Interviewer: The target is the endoribonuclease YbeY from an unclassified Planctomycetota bacterium: MTVGVHWEVDRPAGIDDASIARAATAALAFGGRAGAVVNVVLVDEPTLTRMHVELFDDPAPTDVITVDLGPGASAEEAASDVGPIAVDPFDELFPDDDGPDGELFVSIDRARDVAVERGVSLARETCLYVVHGALHLCGYDDNEPAERARMRAAERDVLRSLGYEDDPLPHDQD

The starting design is an 81-residue minibinder: MSEEAKEFLEKAEKLEEIIEAFNVDEEFKKEALRLLRVYRFFVLLTGKRRFSLRSFFRLFLRFYRSPDRRRIRSSSSRRRR

The two are predicted to dock like this:
Amino acid sequence: MTVGVHWEVDRPAGIDDASIARAATAALAFGGRAGAVVNVVLVDEPTLTRMHVELFDDPAPTDVITVDLGPGASAEEAASDVGPIAVDPFDELFPDDDGPDGELFVSIDRARDVAVERGVSLARETCLYVVHGALHLCGYDDNEPAERARMRAAERDVLRSLGYEDDPLPHDQD
Amino acid sequence: MSEEAKEFLEKAEKLEEIIEAFNVDEEFKKEALRLLRVYRFFVLLTGKRRFSLRSFFRLFLRFYRSPDRRRIRSSSSRRRR
Repeated sequence: MTVGVHWEVDRPAGIDDASIARAATAALAFGGRAGAVVNVVLVDEPTLTRMHVELFDDPAPTDVITVDLGPGASAEEAASDVGPIAVDPFDELFPDDDGPDGELFVSIDRARDVAVERGVSLARETCLYVVHGALHLCGYDDNEPAERARMRAAERDVLRSLGYEDDPLPHDQD
Repeated sequence: MSEEAKEFLEKAEKLEEIIEAFNVDEEFKKEALRLLRVYRFFVLLTGKRRFSLRSFFRLFLRFYRSPDRRRIRSSSSRRRR
């Protein structure tokens, strides 16, 4: 469909591609980007940490890295991205190569560890990371406290719509 | 490694040269090249092409035209680390 699920590790028991795809799709619809083409790539912690170092000069483990490749949230943003001098020549060098609007690189290792710590299923925690990344693709952010509160509320609403229970422990210890 | 992956790596090298030649802010080049290197890393690790160089280049153009948009994000779980 519009969400592809790619395992770069063996898929563990208790989670399947359909659940991940539903989570991404639900988050995208919630955030106003229904129909966006998104790849979710499941990786181990060493792989995601190497990406984190390369992209951010930060060796700390991370849960999800989000890459927004899409035209943006509005038609006006999409139109401004079709600048005349750059698009046409490079389309010839890189012919019609249908890429996604976004990519989410998700650590299954982090999901597993946190799920144990918090007493939730692996599926729920993995889908949380997927929802979080998809909401970033929709323009949500969590750097400032007010942004973070909106992100957490959106995450809760989306996970609830997928049938997952509320997080048993508060996360917001800012 | 698949033929598609080999083609990706060759085209990615060519795209890197094109980006280096752009007369634009060096910070935008640096971020674009970092992402391109991550995609190359994945192709080398998996032996398979999963990424669009056309979409990547469109991202680079968006950085050039709208520098205040953040397109690459890293997120930790909600302070349970």

Where do they meet?

Designer: The binder's second helix lies against target M51, E54 and L55, while its first and third helices meet a target loop carrying F90 and F94. An arginine-rich tail pairs as a strand with target D63 to D68. All structures and outcomes here are computed by a prediction model, and real binding may differ.

Interviewer: The first step makes the binder mutations R69Y and R70K. What happens?

Designer: Predicted affinity holds level, so the starting design remains the running best. In the loop before the strand, Y69 trades a salt bridge with target D68 for a hydrogen bond and touches target A73, possibly an even exchange. Position 70 has little contact either way.

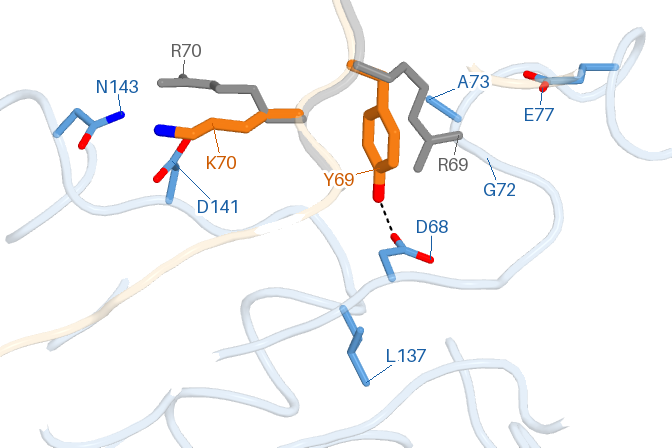
R69Y and R70K near target D68, A73 and D141, with old side chains gray, new ones orange and target residues blue. The close-ups each come from a single predicted structure, whose polar contacts are dashed; some don't hold up in repeat predictions, and the text doesn't count them.

Interviewer: What about S75R and R80K in the tail?

Designer: The calculation has no preference. R75 keeps the strand's backbone hydrogen bonds and adds a salt bridge to target D63, but loses serine's bonds to target H132 and H136 and approaches the like-charged target R152. K80 gives up a salt bridge to target D167. Gains and losses may cancel.

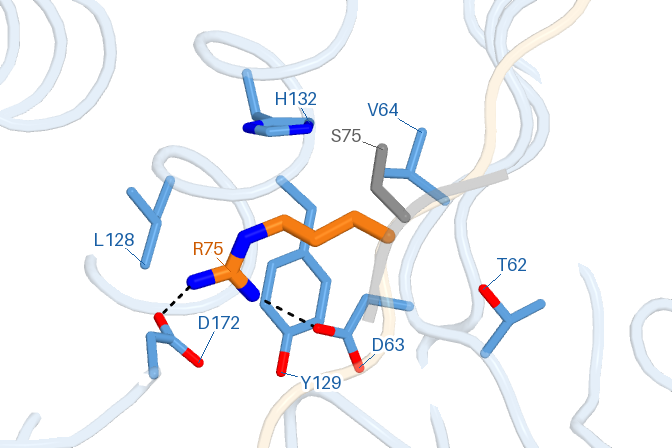
S75R beside target D63, V64 and H132.

Interviewer: And F22Y with L61M?

Designer: Predicted binding is essentially unchanged. Loop residue 22 loses its contact with target F90, and residue 61 in the third helix no longer grazes target V87. Neither contact appears essential.

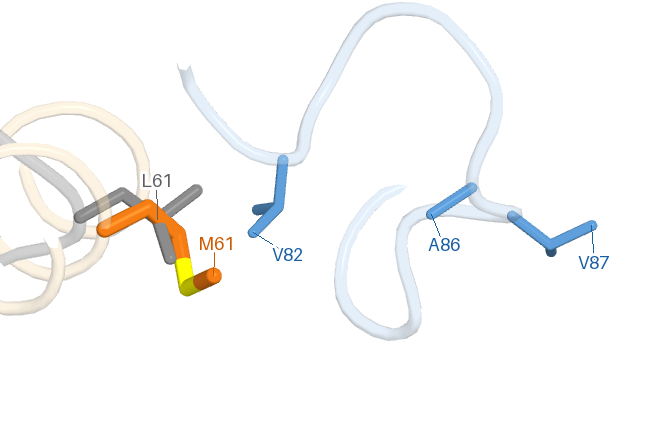
L61M with target V82, A86 and V87.

Interviewer: How do Y39F and R70L fare?

Designer: They are predicted to weaken binding. Y39, in the second helix, hydrogen-bonds to target E103 through a hydroxyl that phenylalanine lacks, whereas R70 only brushes target D141. That makes the hydroxyl a plausible cause, but the mutations come together, and the model cannot place this variant reliably.

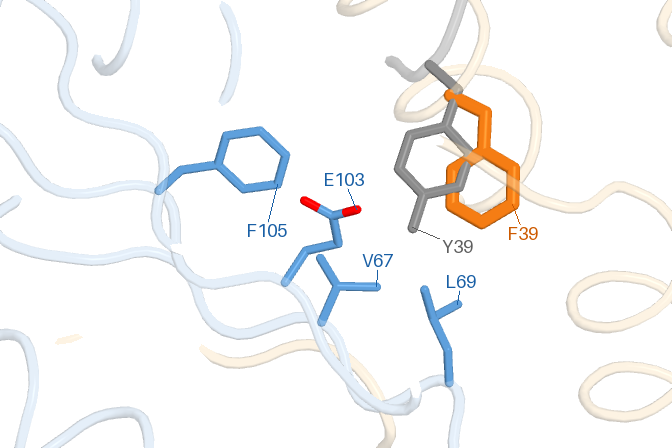
Y39F near target V67, E103 and F105.

Interviewer: What comes of V38H and Y39R, both in the second helix?

Designer: Predicted affinity falls sharply. V38 normally nestles among target M51, E54 and L55, and Y39 rests against target E103. A larger, polar histidine and a flexible, charged arginine may fit these places poorly, though there is no dependable structure to confirm it.

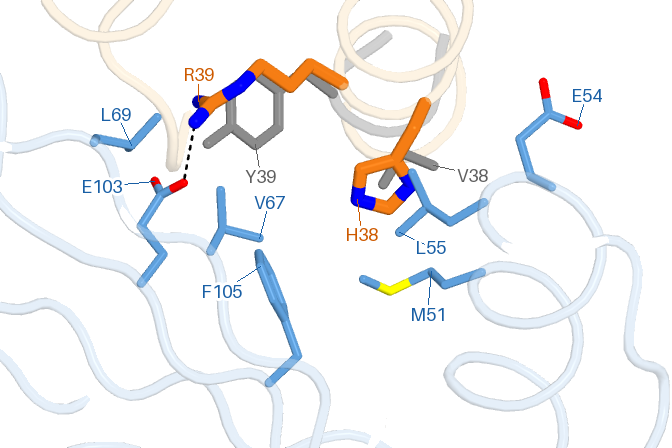
V38H and Y39R among target M51, E54, L55 and E103.

Interviewer: And L59M, in the third helix?

Designer: It is favored by the calculation and becomes the running best. Both side chains lie against target L69, so the contacts don't explain the gain. Unbranched, flexible methionine may simply settle against that leucine more comfortably.

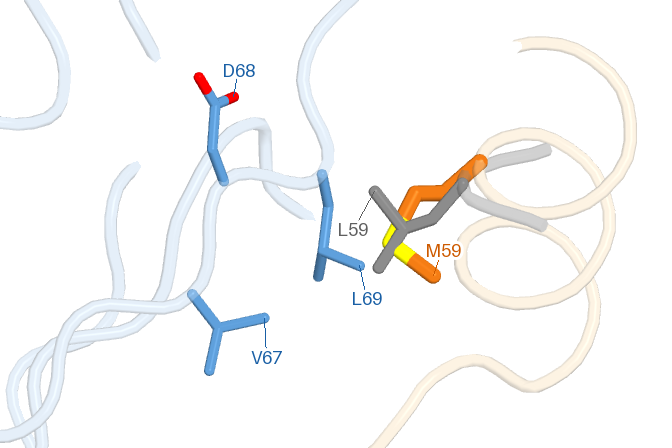
L59M beside target V67, D68 and L69.

Interviewer: With M59 carried forward, what do S52T, R54K and R81I do?

Designer: Predicted affinity falls. T52 hydrogen-bonds to target D97, K54 retains the salt bridge to target D91, and the terminal residue stays free. Elsewhere, binder L15 loses target F94, and binder F51 exchanges target F105 for L69. Those rearrangements might outweigh the additions, but no single mutation can be blamed.

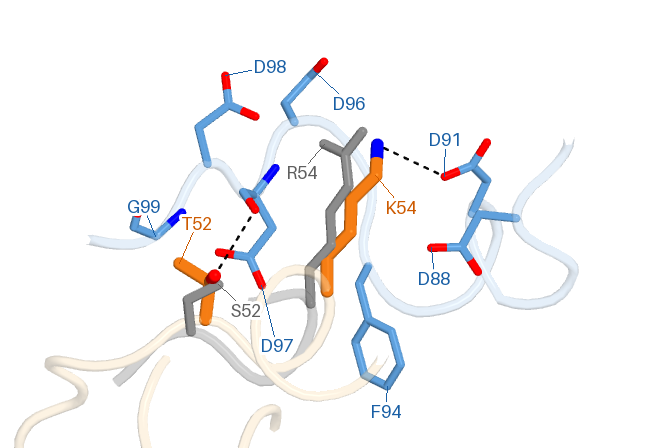
R54K and S52T near target D91, F94 and D97.

Interviewer: How about F41W with R50H?

Designer: This pair is predicted to strengthen binding, and both join the running best. On the second helix, the broader W41 ring keeps target T47 and R50 and also reaches target M51. In the following loop, binder H50 hydrogen-bonds to target E8, replacing arginine's salt bridge there and its bond to target H6. Extra buried surface may help, though either mutation could be responsible.

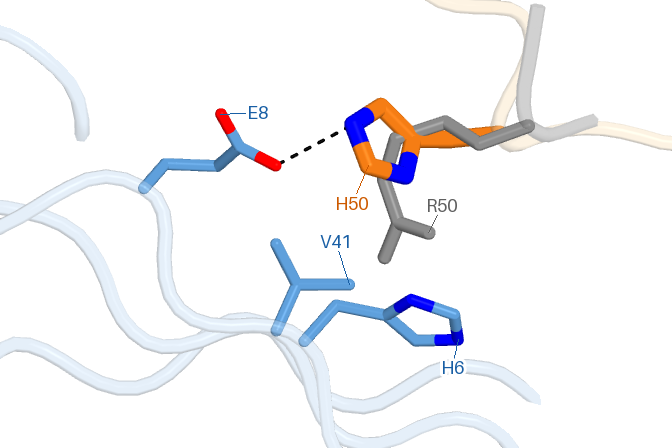
R50H with target H6, E8 and V41.

Interviewer: What does R80A do alone?

Designer: It leaves predicted affinity about the same and is not kept. In the running best, R80 bonds with target H132 and E155 but sits near the positive target R152. Alanine gives up all of this, suggesting that this arginine contributes little overall.

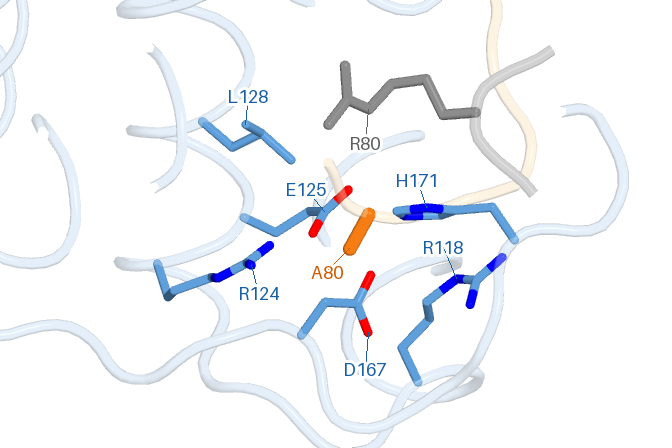
R80A near target R118, L128 and D167, with the old binder overlaid on the new pose.

Interviewer: And I18Y with F51W?

Designer: The calculation disfavors them. In the first helix, Y18 loses isoleucine's faint contact with target L93. W51 stays against target E103 and F105 and even adds a hydrogen bond to E103. Farther away, binder R62 and R80 lose bonds to target G70 and E155, but the contacts offer no clear cause.

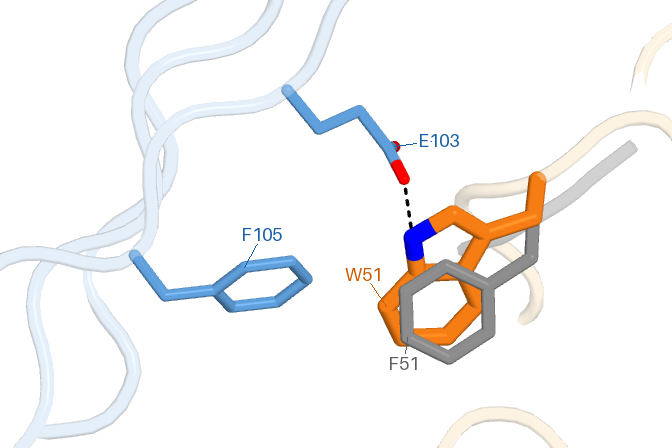
F51W beside target E103 and F105.

Interviewer: What happens with L35I in the second helix?

Designer: Binding is predicted to weaken. Leucine sits snugly against target L55 and V67, while isoleucine hardly reaches them, and binder F51 loses target E103 and F105. Isoleucine is similarly hydrophobic but branches nearer the backbone, so shape is the likely issue.

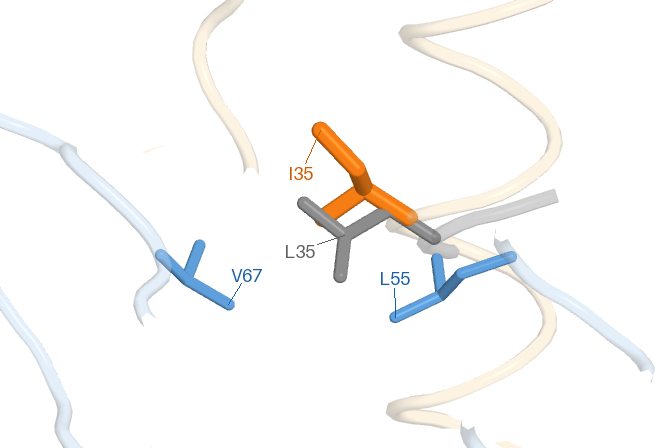
L35I with target L55 and V67.

Interviewer: How does the step with F51Y and R54L turn out?

Designer: Predicted affinity scarcely moves, and the running best stands. The Y51 side chain can act as a polar partner, and it hydrogen-bonds to target N39 and E103. L54 keeps touching target F94 but loses the salt bridge to target D91. The binder also shifts, drawing L35 off its partners, so the new bonds may merely compensate.

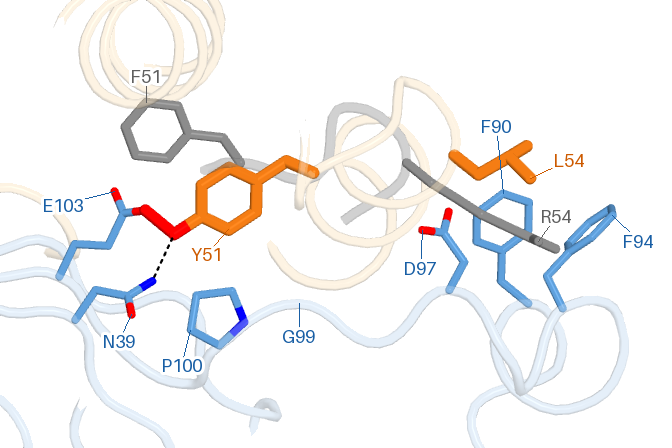
F51Y and R54L near target N39, F94 and E103, with the old binder overlaid on the new pose.

Interviewer: And S74Y in the strand?

Designer: It is neither favored nor disfavored by the calculation. Tyrosine exchanges serine's hydrogen bond to target H52 for wider hydrophobic contact across target L55, F56 and V67. The binder repositions, with R73 replacing R71 as the backbone partner of target D68. The strand seems to tolerate more than one alignment.

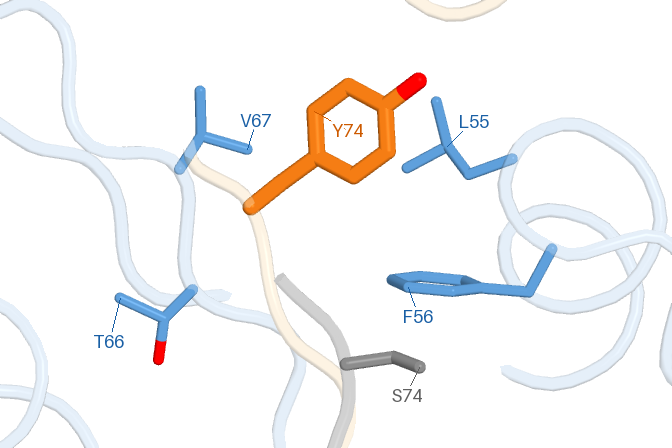
S74Y near target L55, F56 and V67, with the old binder overlaid on the new pose.

Interviewer: What about S55A with S74D?

Designer: Predicted affinity rises, making this the running best. In the third helix, A55 touches target G99 where serine met target L69. D74 keeps the hydrogen bond to target H52 and lies more closely against it, despite the negative target D58 nearby. Alanine's preference for helices or a carboxylate paired with histidine could explain the gain.

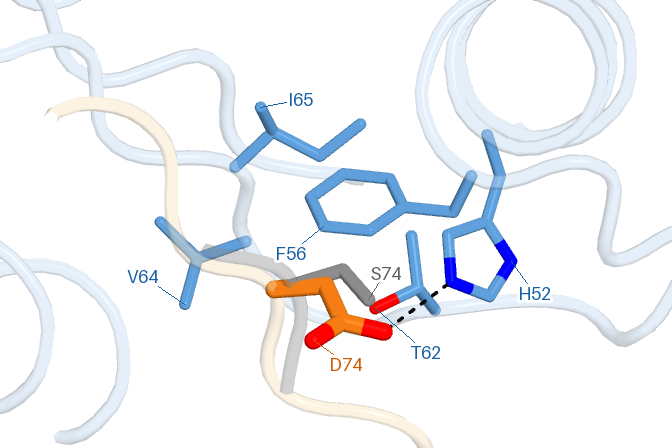
S74D beside target H52, F56 and T62.

Interviewer: What follows from K11R, R34K and R80A?

Designer: There is no appreciable change in predicted binding, so none is retained. R11 moves from target F94 to E92 and L93. K34 loses a hydrogen bond to the target L55 backbone but preserves the salt bridge to target D57, suggesting that either positive residue serves. R80 has little contact to lose here.

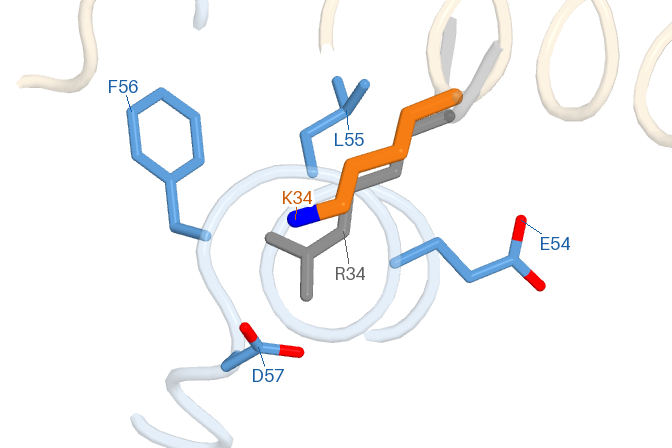
R34K with target E54, L55 and D57.

Interviewer: And the loop mutations S52G and R71Y?

Designer: Together they are disfavored by the calculation. Y71 keeps the backbone pairing with target D68 but loses the salt bridge. G52, like serine, only skims the target loop around D97, and binder W41, H50 and F51 all shed contacts. Lost charge pairing or a floppier glycine loop could be at fault.

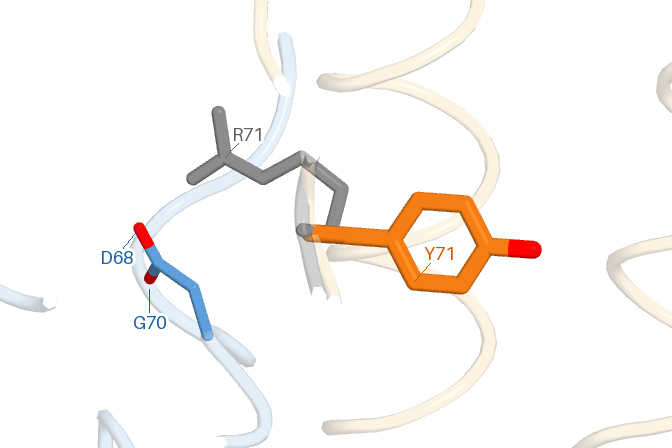
R71Y beside target D68 and G70.

Interviewer: What do R69V, D74V and S77W do?

Designer: They are predicted to strengthen binding and are carried forward. Where S77 hardly met the target, W77 lies among target V64, L128, Y129, H132 and R152. The strand slides by two residues, so W77 makes the backbone bonds to target T62, D63 and V64 once made by S75. V74 leaves target H52 and rests against target F56 and V67, while position 69 stays free. Filling that largely hydrophobic site with an indole is a plausible benefit, though this step doesn't isolate it.

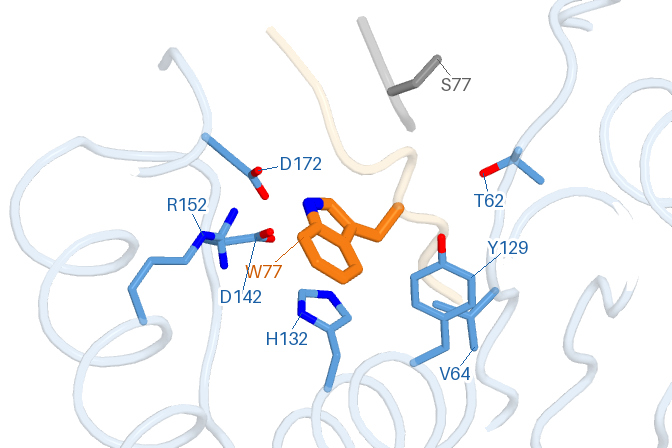
S77W among target V64, Y129, H132 and R152, with the old binder overlaid on the new pose.

Interviewer: How about L15A, R54E and A55E?

Designer: Predicted affinity falls steeply. A15 no longer reaches target F90, E54 forfeits arginine's salt bridges to target D91 and D98, and E55 leaves target G99 as the binder shifts. Since leucine at 54 is tolerated alongside F51Y, losing the positive charge may be only part of it. Glutamates probably repel this acidic loop, compounding the lost hydrophobic contact.

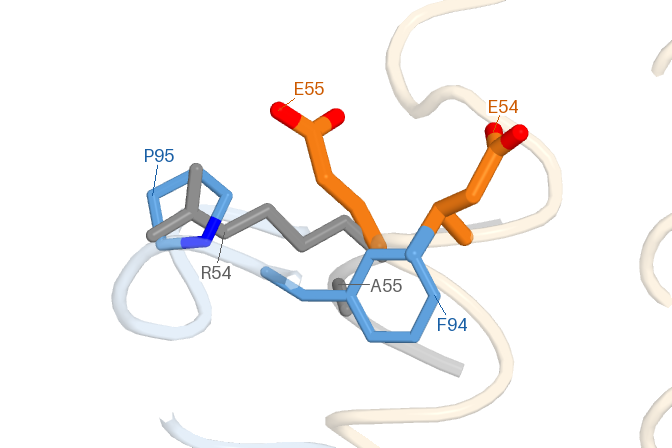
R54E and A55E near target F94 and P95, with the old binder overlaid on the new pose.

Interviewer: Which design comes out best overall?

Designer: The one carrying F41W, R50H, S55A, L59M, R69V, S74V and S77W. Its predicted affinity is far above that of the start, and its interface is modelled with confidence. Its sequence is: MSEEAKEFLEKAEKLEEIIEAFNVDEEFKKEALRLLRVYRWFVLLTGKRHFSLRAFFRMFLRFYRSPDVRRIRVSSWRRRR

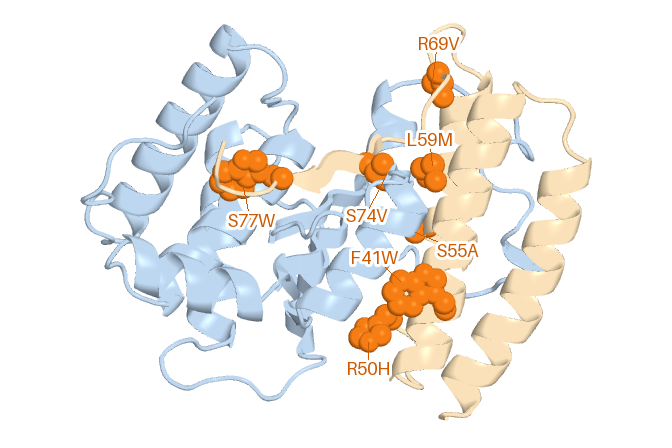
The final complex, with the target pale blue, the binder pale orange and side chains that differ from the start as orange spheres.

Interviewer: What does this target want from a binder?

Designer: The predictions favor a closely fitted hydrophobic helix face, with binder L35, V38, W41 and F42 covering target T47, M51, L55 and V67, and binder Y39 offering a hydroxyl to target E103. They prefer methionine to leucine at binder position 59, against target L69. The best design also pairs a strand with target D63 to D68, placing a large aromatic at 77 beside target Y129 and H132. It meets target F90 and F94 with hydrophobic L15, I18, L53 and F57, and the neighboring aspartates with R54.

The calculation disfavors isoleucine at 35. On evidence from combined mutations, it also argues against histidine and arginine at 38 and 39, removing the Y39 hydroxyl, and trimming L15 while placing acids at 54 and 55. Binder positions 22, 61, 69 and 80 appear more forgiving.